Q: The target is thiamine-triphosphatase from Herpotrichiellaceae.

Target sequence: MRRTPSIVLLEVERKFASLKCYPLRVDSGFPPFSSLTDLGHRHFHDTYYDYNGQLWKKGTWLRRRDGEWQMKIRGGGDYINSRSEEVSDLATISTHIKSLTGLDYDAKRLFGLSHFASFSTRRRAWIADSEFKIVLDRTDFGHTVGEVELETSVNARDGGAAQSVMRSMDERIVAFVRHYAWAFSSETPVGKLSAYFAWQSSEKT

Starting minibinder sequence: MSEEQKRELRILKKQAKENLEFVKEQIAKHPDGKVDPTTRAGLHQMQPHNKENLKLKGLSPELRRILEELKAALNQILQ

Modelled complex:
Amino acid sequence: MRRTPSIVLLEVERKFASLKCYPLRVDSGFPPFSSLTDLGHRHFHDTYYDYNGQLWKKGTWLRRRDGEWQMKIRGGGDYINSRSEEVSDLATISTHIKSLTGLDYDAKRLFGLSHFASFSTRRRAWIADSEFKIVLDRTDFGHTVGEVELETSVNARDGGAAQSVMRSMDERIVAFVRHYAWAFSSETPVGKLSAYFAWQSSEKT
Amino acid sequence: MSEEQKRELRILKKQAKENLEFVKEQIAKHPDGKVDPTTRAGLHQMQPHNKENLKLKGLSPELRRILEELKAALNQILQ
């Protein structure tokens, strides 16, 4: 029995509520960014899927963004400063969902899952200092939140190394946000899904 | 009813019991309804699925009762 080594994308991110300066410019504050690449605007639609909370219970999120499946598996951290594995390979997604739910369906059957949230986002993005991705999102229900992200790829069979890499990336993002504190609000951020549910609750009488 | 449908209903019954127990625990722990954001998101995810599950054919009286109790408990904690 032989398999291609699994490659996983590790993502570390830190949420922020808003930008103190918009749009970001390399020299909007002090110290200035060493570089800032403007990635422009993007609009996308997300639909989130689960099965009676089974993915959520195991730290797993599955969404379909503009027709493409994306899965996140919690690797550590918390709601604001999270570490995760990101998976787009459909066979890997199907296998993981089967292990969590007992459902053995493919993407055409939505892996046996049902949606629970759906909304559109307008995103502005930059790359700061050649490696830190900064995004600022606004949802179609009026919520704003941003993230600073780092990503790297590792072999799934190096689990201990993956944790060490994610922890190092987490420290680097925290240091980055502190170094450029002029850019990021200090308010407690709220993620898009949490804001979505709060918005839906406020629409009920 | 097919063997696949029978299996899916057995899985649903187990999961609905577990979810009901979980939501009752959240109600007891949080009489003011103020659960942390991660838990609140999970509770919100259960609602639409529970609503669709109540529409399924072949629900035993016991399973229907569990799903109705879960509906009421979710409404209570998420109000």

A: Every structure and every effect on binding described here is computed rather than measured.

Q: What happens with tyrosine in place of the binder's His49?

A: Predicted affinity falls sharply. His49 rests against the target's Asp50, Asn52 and Ser114 and hydrogen-bonds to the backbone of Asn52, Ser114 and His115. The tyrosine design cannot be placed reliably, so it is only a guess that the larger ring does not fit. The starting sequence remains the reference, meaning the best design so far.

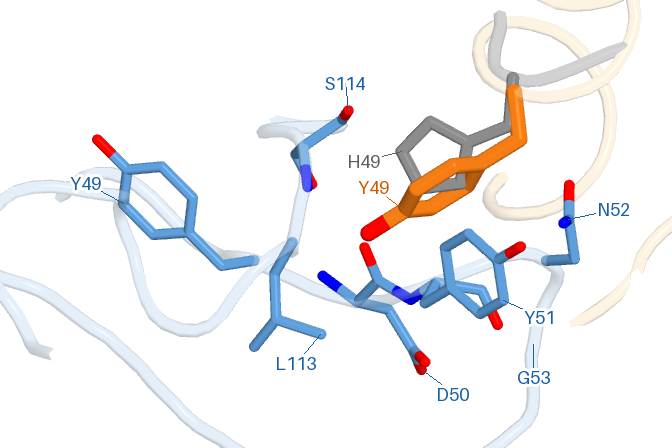
Tyrosine (orange) in place of His49 (gray), overlaid on the earlier pose, with target residues including Asp50, Asn52 and Ser114 in blue. Here and below, any dashes link polar atoms that lie close in one sampled model; the text counts only contacts that most of the models share.

Q: And isoleucine in place of Ala41, on the binder's second helix?

A: This design outperforms the reference in silico by a wide margin and replaces it. Alanine touches the target's Phe197, whereas isoleucine reaches Trp61 and Leu193. The larger hydrophobic side chain probably fills nonpolar space that a methyl group leaves open.

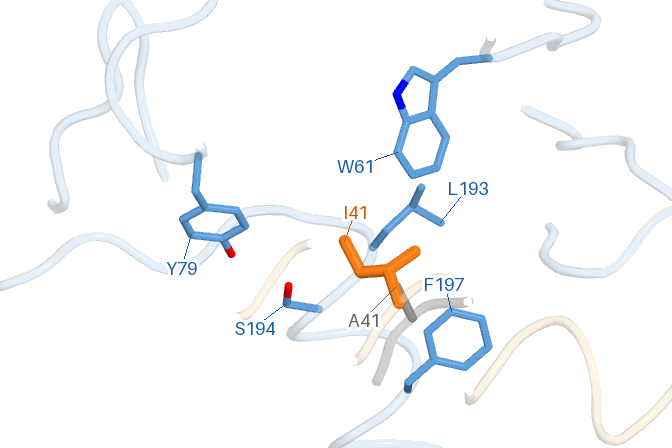
Isoleucine in place of Ala41, with the target's Trp61, Leu193 and Phe197.

Q: What about glutamate in place of Thr38, glutamine in place of His44 and leucine in place of Asn53?

A: Together they are computed to be strongly unfavorable. Glu38 keeps a backbone hydrogen bond to the target's Trp56 and adds a salt bridge to Arg74, while Gln44 still meets the target's Phe197. Leu53, however, gives up hydrogen bonds to the target's Tyr51 and Asn52, and the binder's His49 loses its bond to His115. Those losses may be responsible, though this design isolates no single mutation.

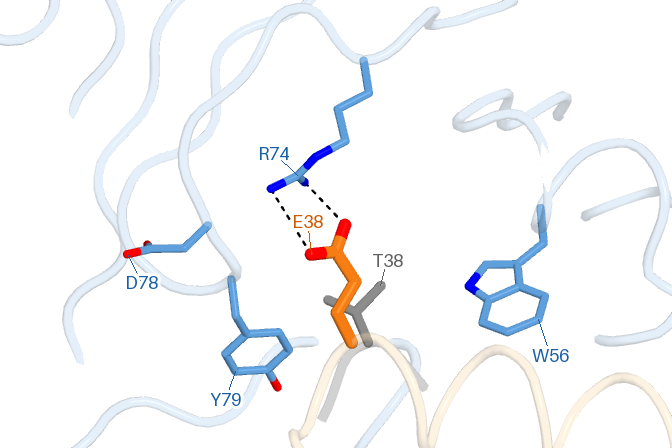
Glutamate in place of Thr38, with the target's Trp56, Arg74 and Tyr79.

Q: How does phenylalanine in place of Gln45 fare?

A: It is expected to be a much weaker binder. Gln45, on the second helix, lies against the target's Asp50 and Phe116. Phenylalanine keeps both and adds Trp56, Trp61, Leu193 and Phe197, but the binder's Ile41 loses touch with Leu193. The ring may crowd its neighbor, so more contact need not mean a better fit.

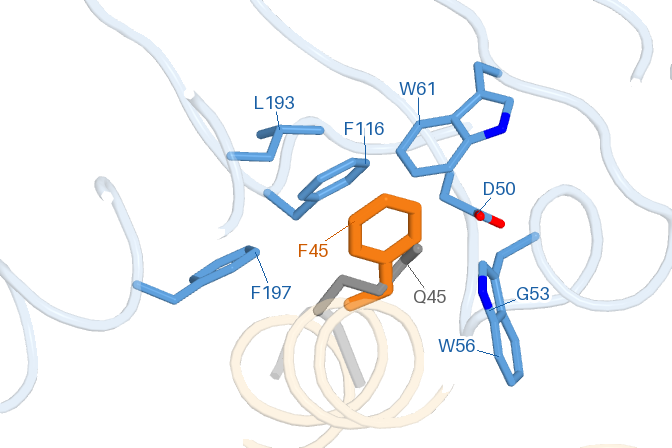
Phenylalanine in place of Gln45, with the target's Trp56, Trp61, Phe116 and Leu193.

Q: Suppose the binder has leucine in place of Glu4, glutamine in place of Glu8 and asparagine in place of Lys51?

A: Predicted affinity is about the same, and the reference stands. Both glutamates, on the first helix, hydrogen-bond to the target's Tyr105; Leu4 makes no lasting contact and Gln8 only grazes it. Binder position 51 has no steady partner with either residue. The bonds to Tyr105 appear dispensable.

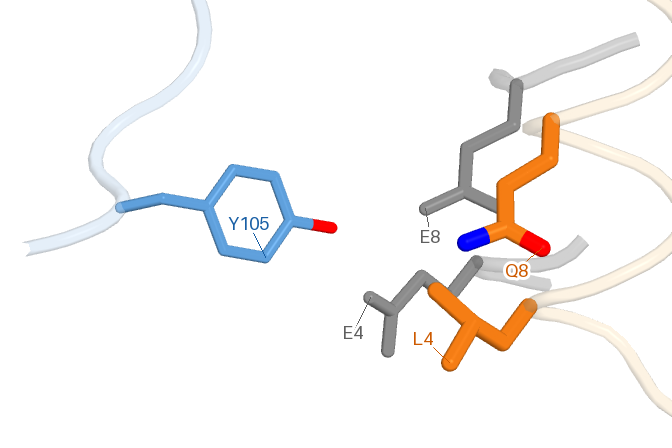
Leucine in place of Glu4 and glutamine in place of Glu8, with the target's Tyr105.

Q: What of leucine in place of Glu18, tryptophan in place of Gln45 and glutamate in place of Asn53?

A: That design underperforms badly in silico. In the reference, Glu18 forms a salt bridge with the target's Lys57, Gln45 meets its Asp50 and Phe116, and Asn53 bonds to its Tyr51 and Asn52. The mutations put all of these at risk, but the modelled complex is too uncertain to show which are lost.

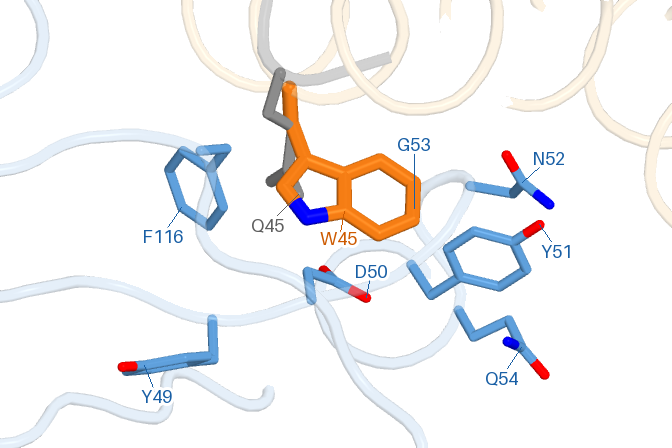
Tryptophan in place of Gln45, overlaid on the earlier pose, with the target's Asp50, Asn52 and Phe116.

Q: And tryptophan in place of Gln45 by itself?

A: Predicted affinity falls steeply. Tryptophan keeps the target's Phe116 and reaches Tyr48 and Leu193, but leaves Asp50. Meanwhile the binder's His49 loses its hydrogen bonds to the target backbone at Ser114 and His115. As with phenylalanine, a bulky aromatic here seems to disturb the contacts around it.

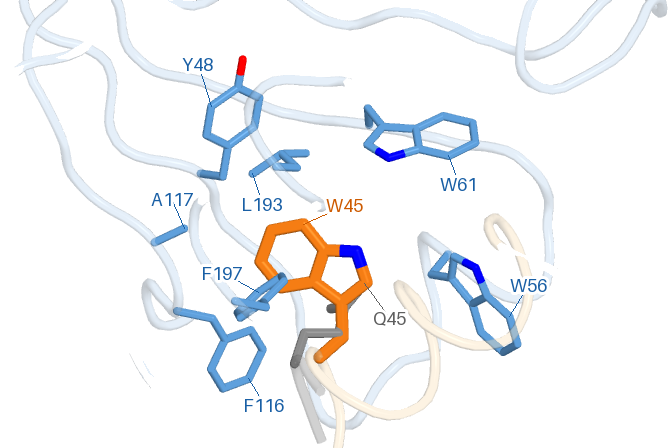
Tryptophan in place of Gln45, with the target's Tyr48, Phe116 and Leu193.

Q: What does valine in place of the binder's Pro48 do?

A: It is computed to be favorable, and joins Ile41 in the reference. Proline only brushes the target's Phe116, while valine sits against the ring, and the binder's His49 gains contact with Asn52. Better hydrophobic packing is a likely cause. Removing a proline may also steady the second helix.

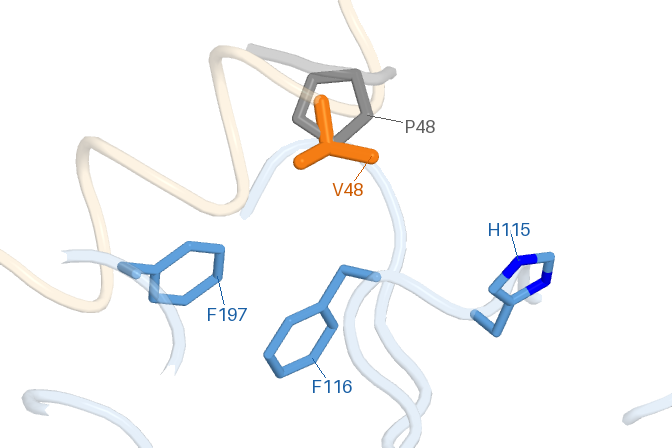
Valine in place of Pro48, with the target's His115, Phe116 and Phe197.

Q: How about leucine in place of Asn53 on its own?

A: This design is expected to be a weaker binder. Asn53 hydrogen-bonds to Tyr51 and Asn52 in a target loop. Leucine is similar in size, but its side chain cannot form those bonds and hardly reaches either residue. The loop seems to prefer a polar partner here, which may explain part of the earlier drop involving Leu53.

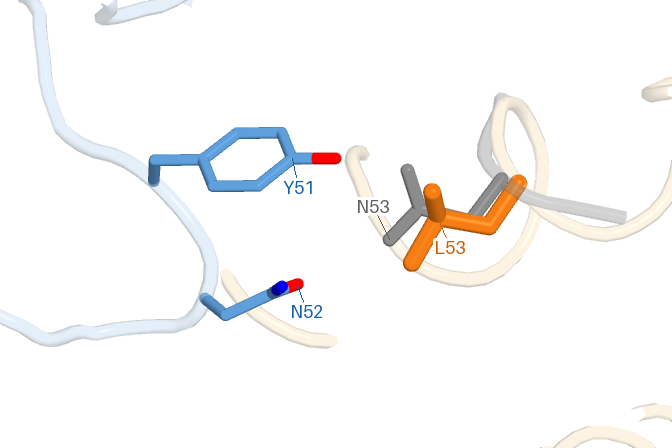
Leucine in place of Asn53, with the target's Tyr51 and Asn52.

Q: And serine in place of His44?

A: It performs on a par with the reference in silico and is not kept. Serine contacts the target's Phe197 as histidine does, suggesting that this position has no particular need for a ring.

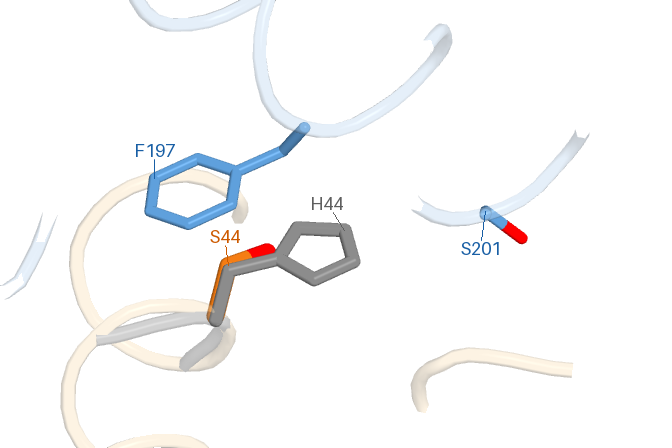
Serine in place of His44, with the target's Phe197 and Ser201.

Q: What comes of methionine in place of Arg7, valine in place of Gln15 and isoleucine in place of Gln45?

A: Predicted affinity rises, and all three enter the reference. Met7 gives up arginine's hydrogen bond to the target's Gly102 backbone and only skims Tyr105. Val15 loses a hydrogen bond to the target's Asn52 but still lies against Asn52 and Gln54, and adds Tyr51. That tyrosine also gains contact with the binder's Ile11 and a bond to the Leu12 backbone, while losing its bond to Asn53.

Ile45 keeps the target's Asp50 and Phe116 and adds Trp56, perhaps supplying hydrophobic surface without aromatic bulk. Since the mutations come together, none can be given the credit alone.

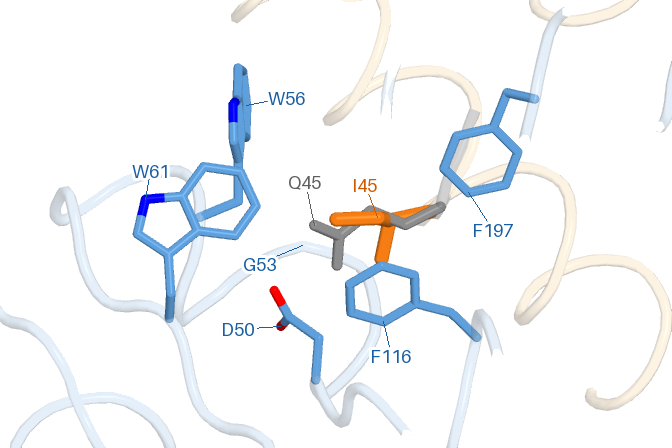
Isoleucine in place of Gln45, with the target's Asp50, Trp56 and Phe116.

Q: What about glutamate in place of His49?

A: The mutation is computed to be roughly neutral, so histidine stays. Glutamate keeps the hydrogen bond to the target's Asn52 backbone and touches Tyr51, but loses the bonds to Ser114 and His115 and brings a negative charge near Asp50. The contacts do not explain why this costs so little.

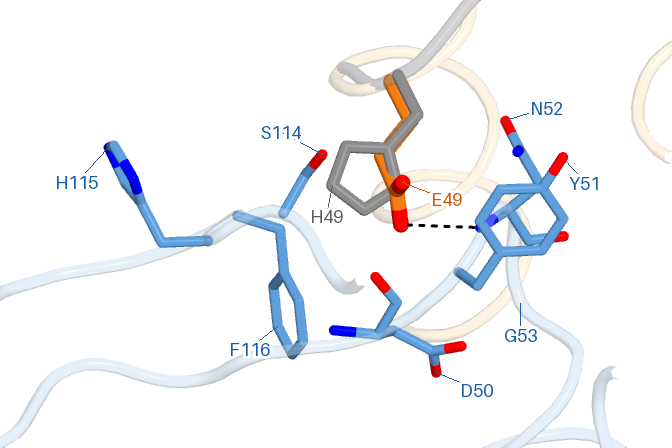
Glutamate in place of His49, with the target's Asp50, Asn52, Ser114 and His115.

Q: And glutamate in place of Thr38, isoleucine in place of Thr39 and isoleucine in place of Met46?

A: Predicted affinity holds about level, leaving the reference unchanged. Glu38 again pairs with the target's Arg74 and keeps the backbone bond to Trp56. Ile39 leans on Trp56 as threonine does, whereas Ile46 loses methionine's contact with that ring and only grazes the target's Asn52 and Gly53. A gain and a loss may cancel, or each may be minor.

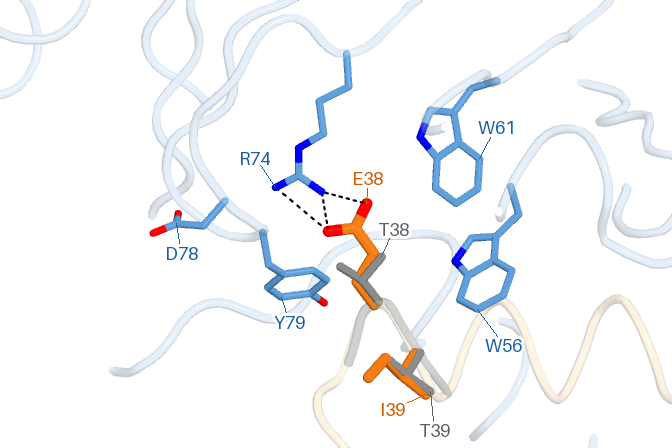
Glutamate in place of Thr38 and isoleucine in place of Thr39, with the target's Trp56, Arg74 and Tyr79.

Q: How does a design do with aspartate in place of Glu8, glutamate in place of Thr38 and glutamine in place of His49?

A: It is expected to bind about as well as the reference, which stays. Asp8 still bonds to the target's Tyr105, and Glu38 reaches its Arg74 and Tyr79. Gln49 bonds to the target backbone at Asp50, Asn52 and Ser114, so its amide plausibly stands in for histidine. Once more, the Arg74 salt bridge comes with no net gain.

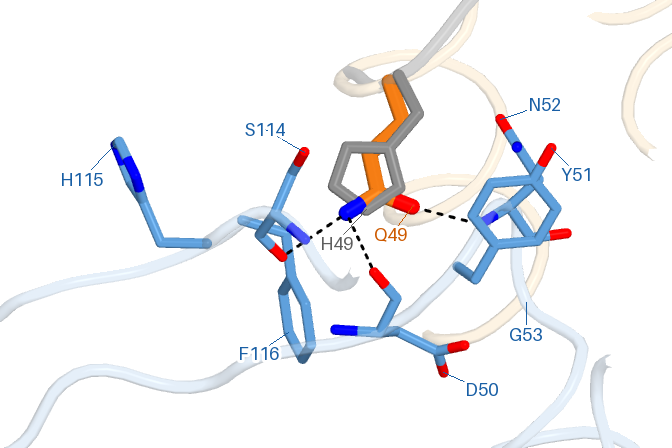
Glutamine in place of His49, with the target's Asp50, Asn52 and Ser114.

Q: What about leucine in place of Ala16, glutamine in place of His44 and glutamine in place of His49?

A: In silico the design roughly ties with the reference and is not carried forward. Ala16 has no steady target contact, and leucine only brushes Asn52. Gln44 keeps the target's Phe197, and Gln49 again bonds to the backbone of Asp50, Asn52 and Ser114. Both glutamines seem to be adequate substitutes.

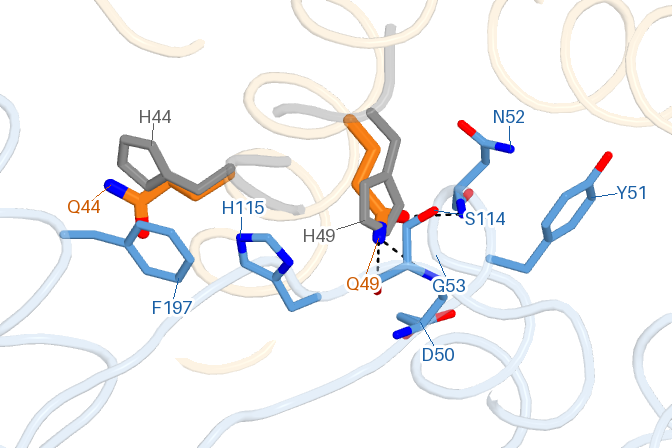
Glutamine in place of both His44 and His49, with the target's Asp50, Asn52, Ser114 and Phe197.

Q: Which design ranks highest overall?

A: The one carrying Met7, Val15, Ile41, Ile45 and Val48. It is expected to be a much stronger binder than the start, and its interface is modelled with confidence.

Its sequence: MSEEQKMELRILKKVAKENLEFVKEQIAKHPDGKVDPTTRIGLHIMQVHNKENLKLKGLSPELRRILEELKAALNQILQ

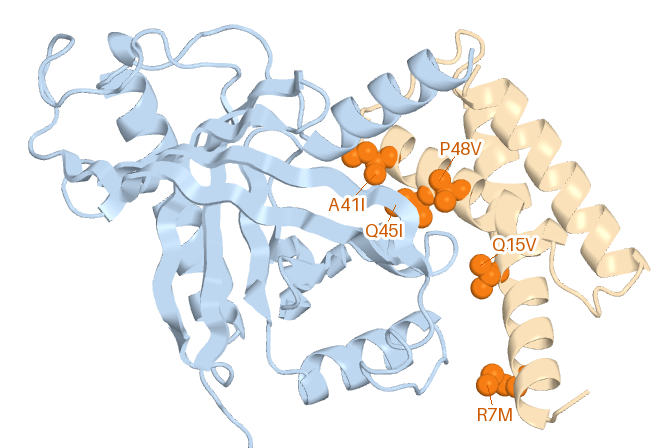
The whole final complex, with the target pale blue, the binder pale orange and side chains that differ from the start as orange spheres.

Q: What does this target want from a binder?

A: The predictions favor medium-sized, branched hydrophobic side chains along the second helix, facing the target's aromatic residues. The clearest cases are Ile41 against Trp61 and Val48 against Phe116. Ile45 near the target's Trp56 and Val15 near its Tyr51 follow the same chemistry, though they are supported only as a group with Met7.

Beside the target's Asn52 loop, the predictions favor hydrogen bonding: asparagine at binder position 53, and histidine at 49, where glutamine or glutamate also appears tolerated. Binder positions 4, 8 and 44 seem permissive, and a salt bridge from position 38 shows no clear benefit. The predictions argue against large aromatics at 45, tyrosine at 49 and leucine at 53.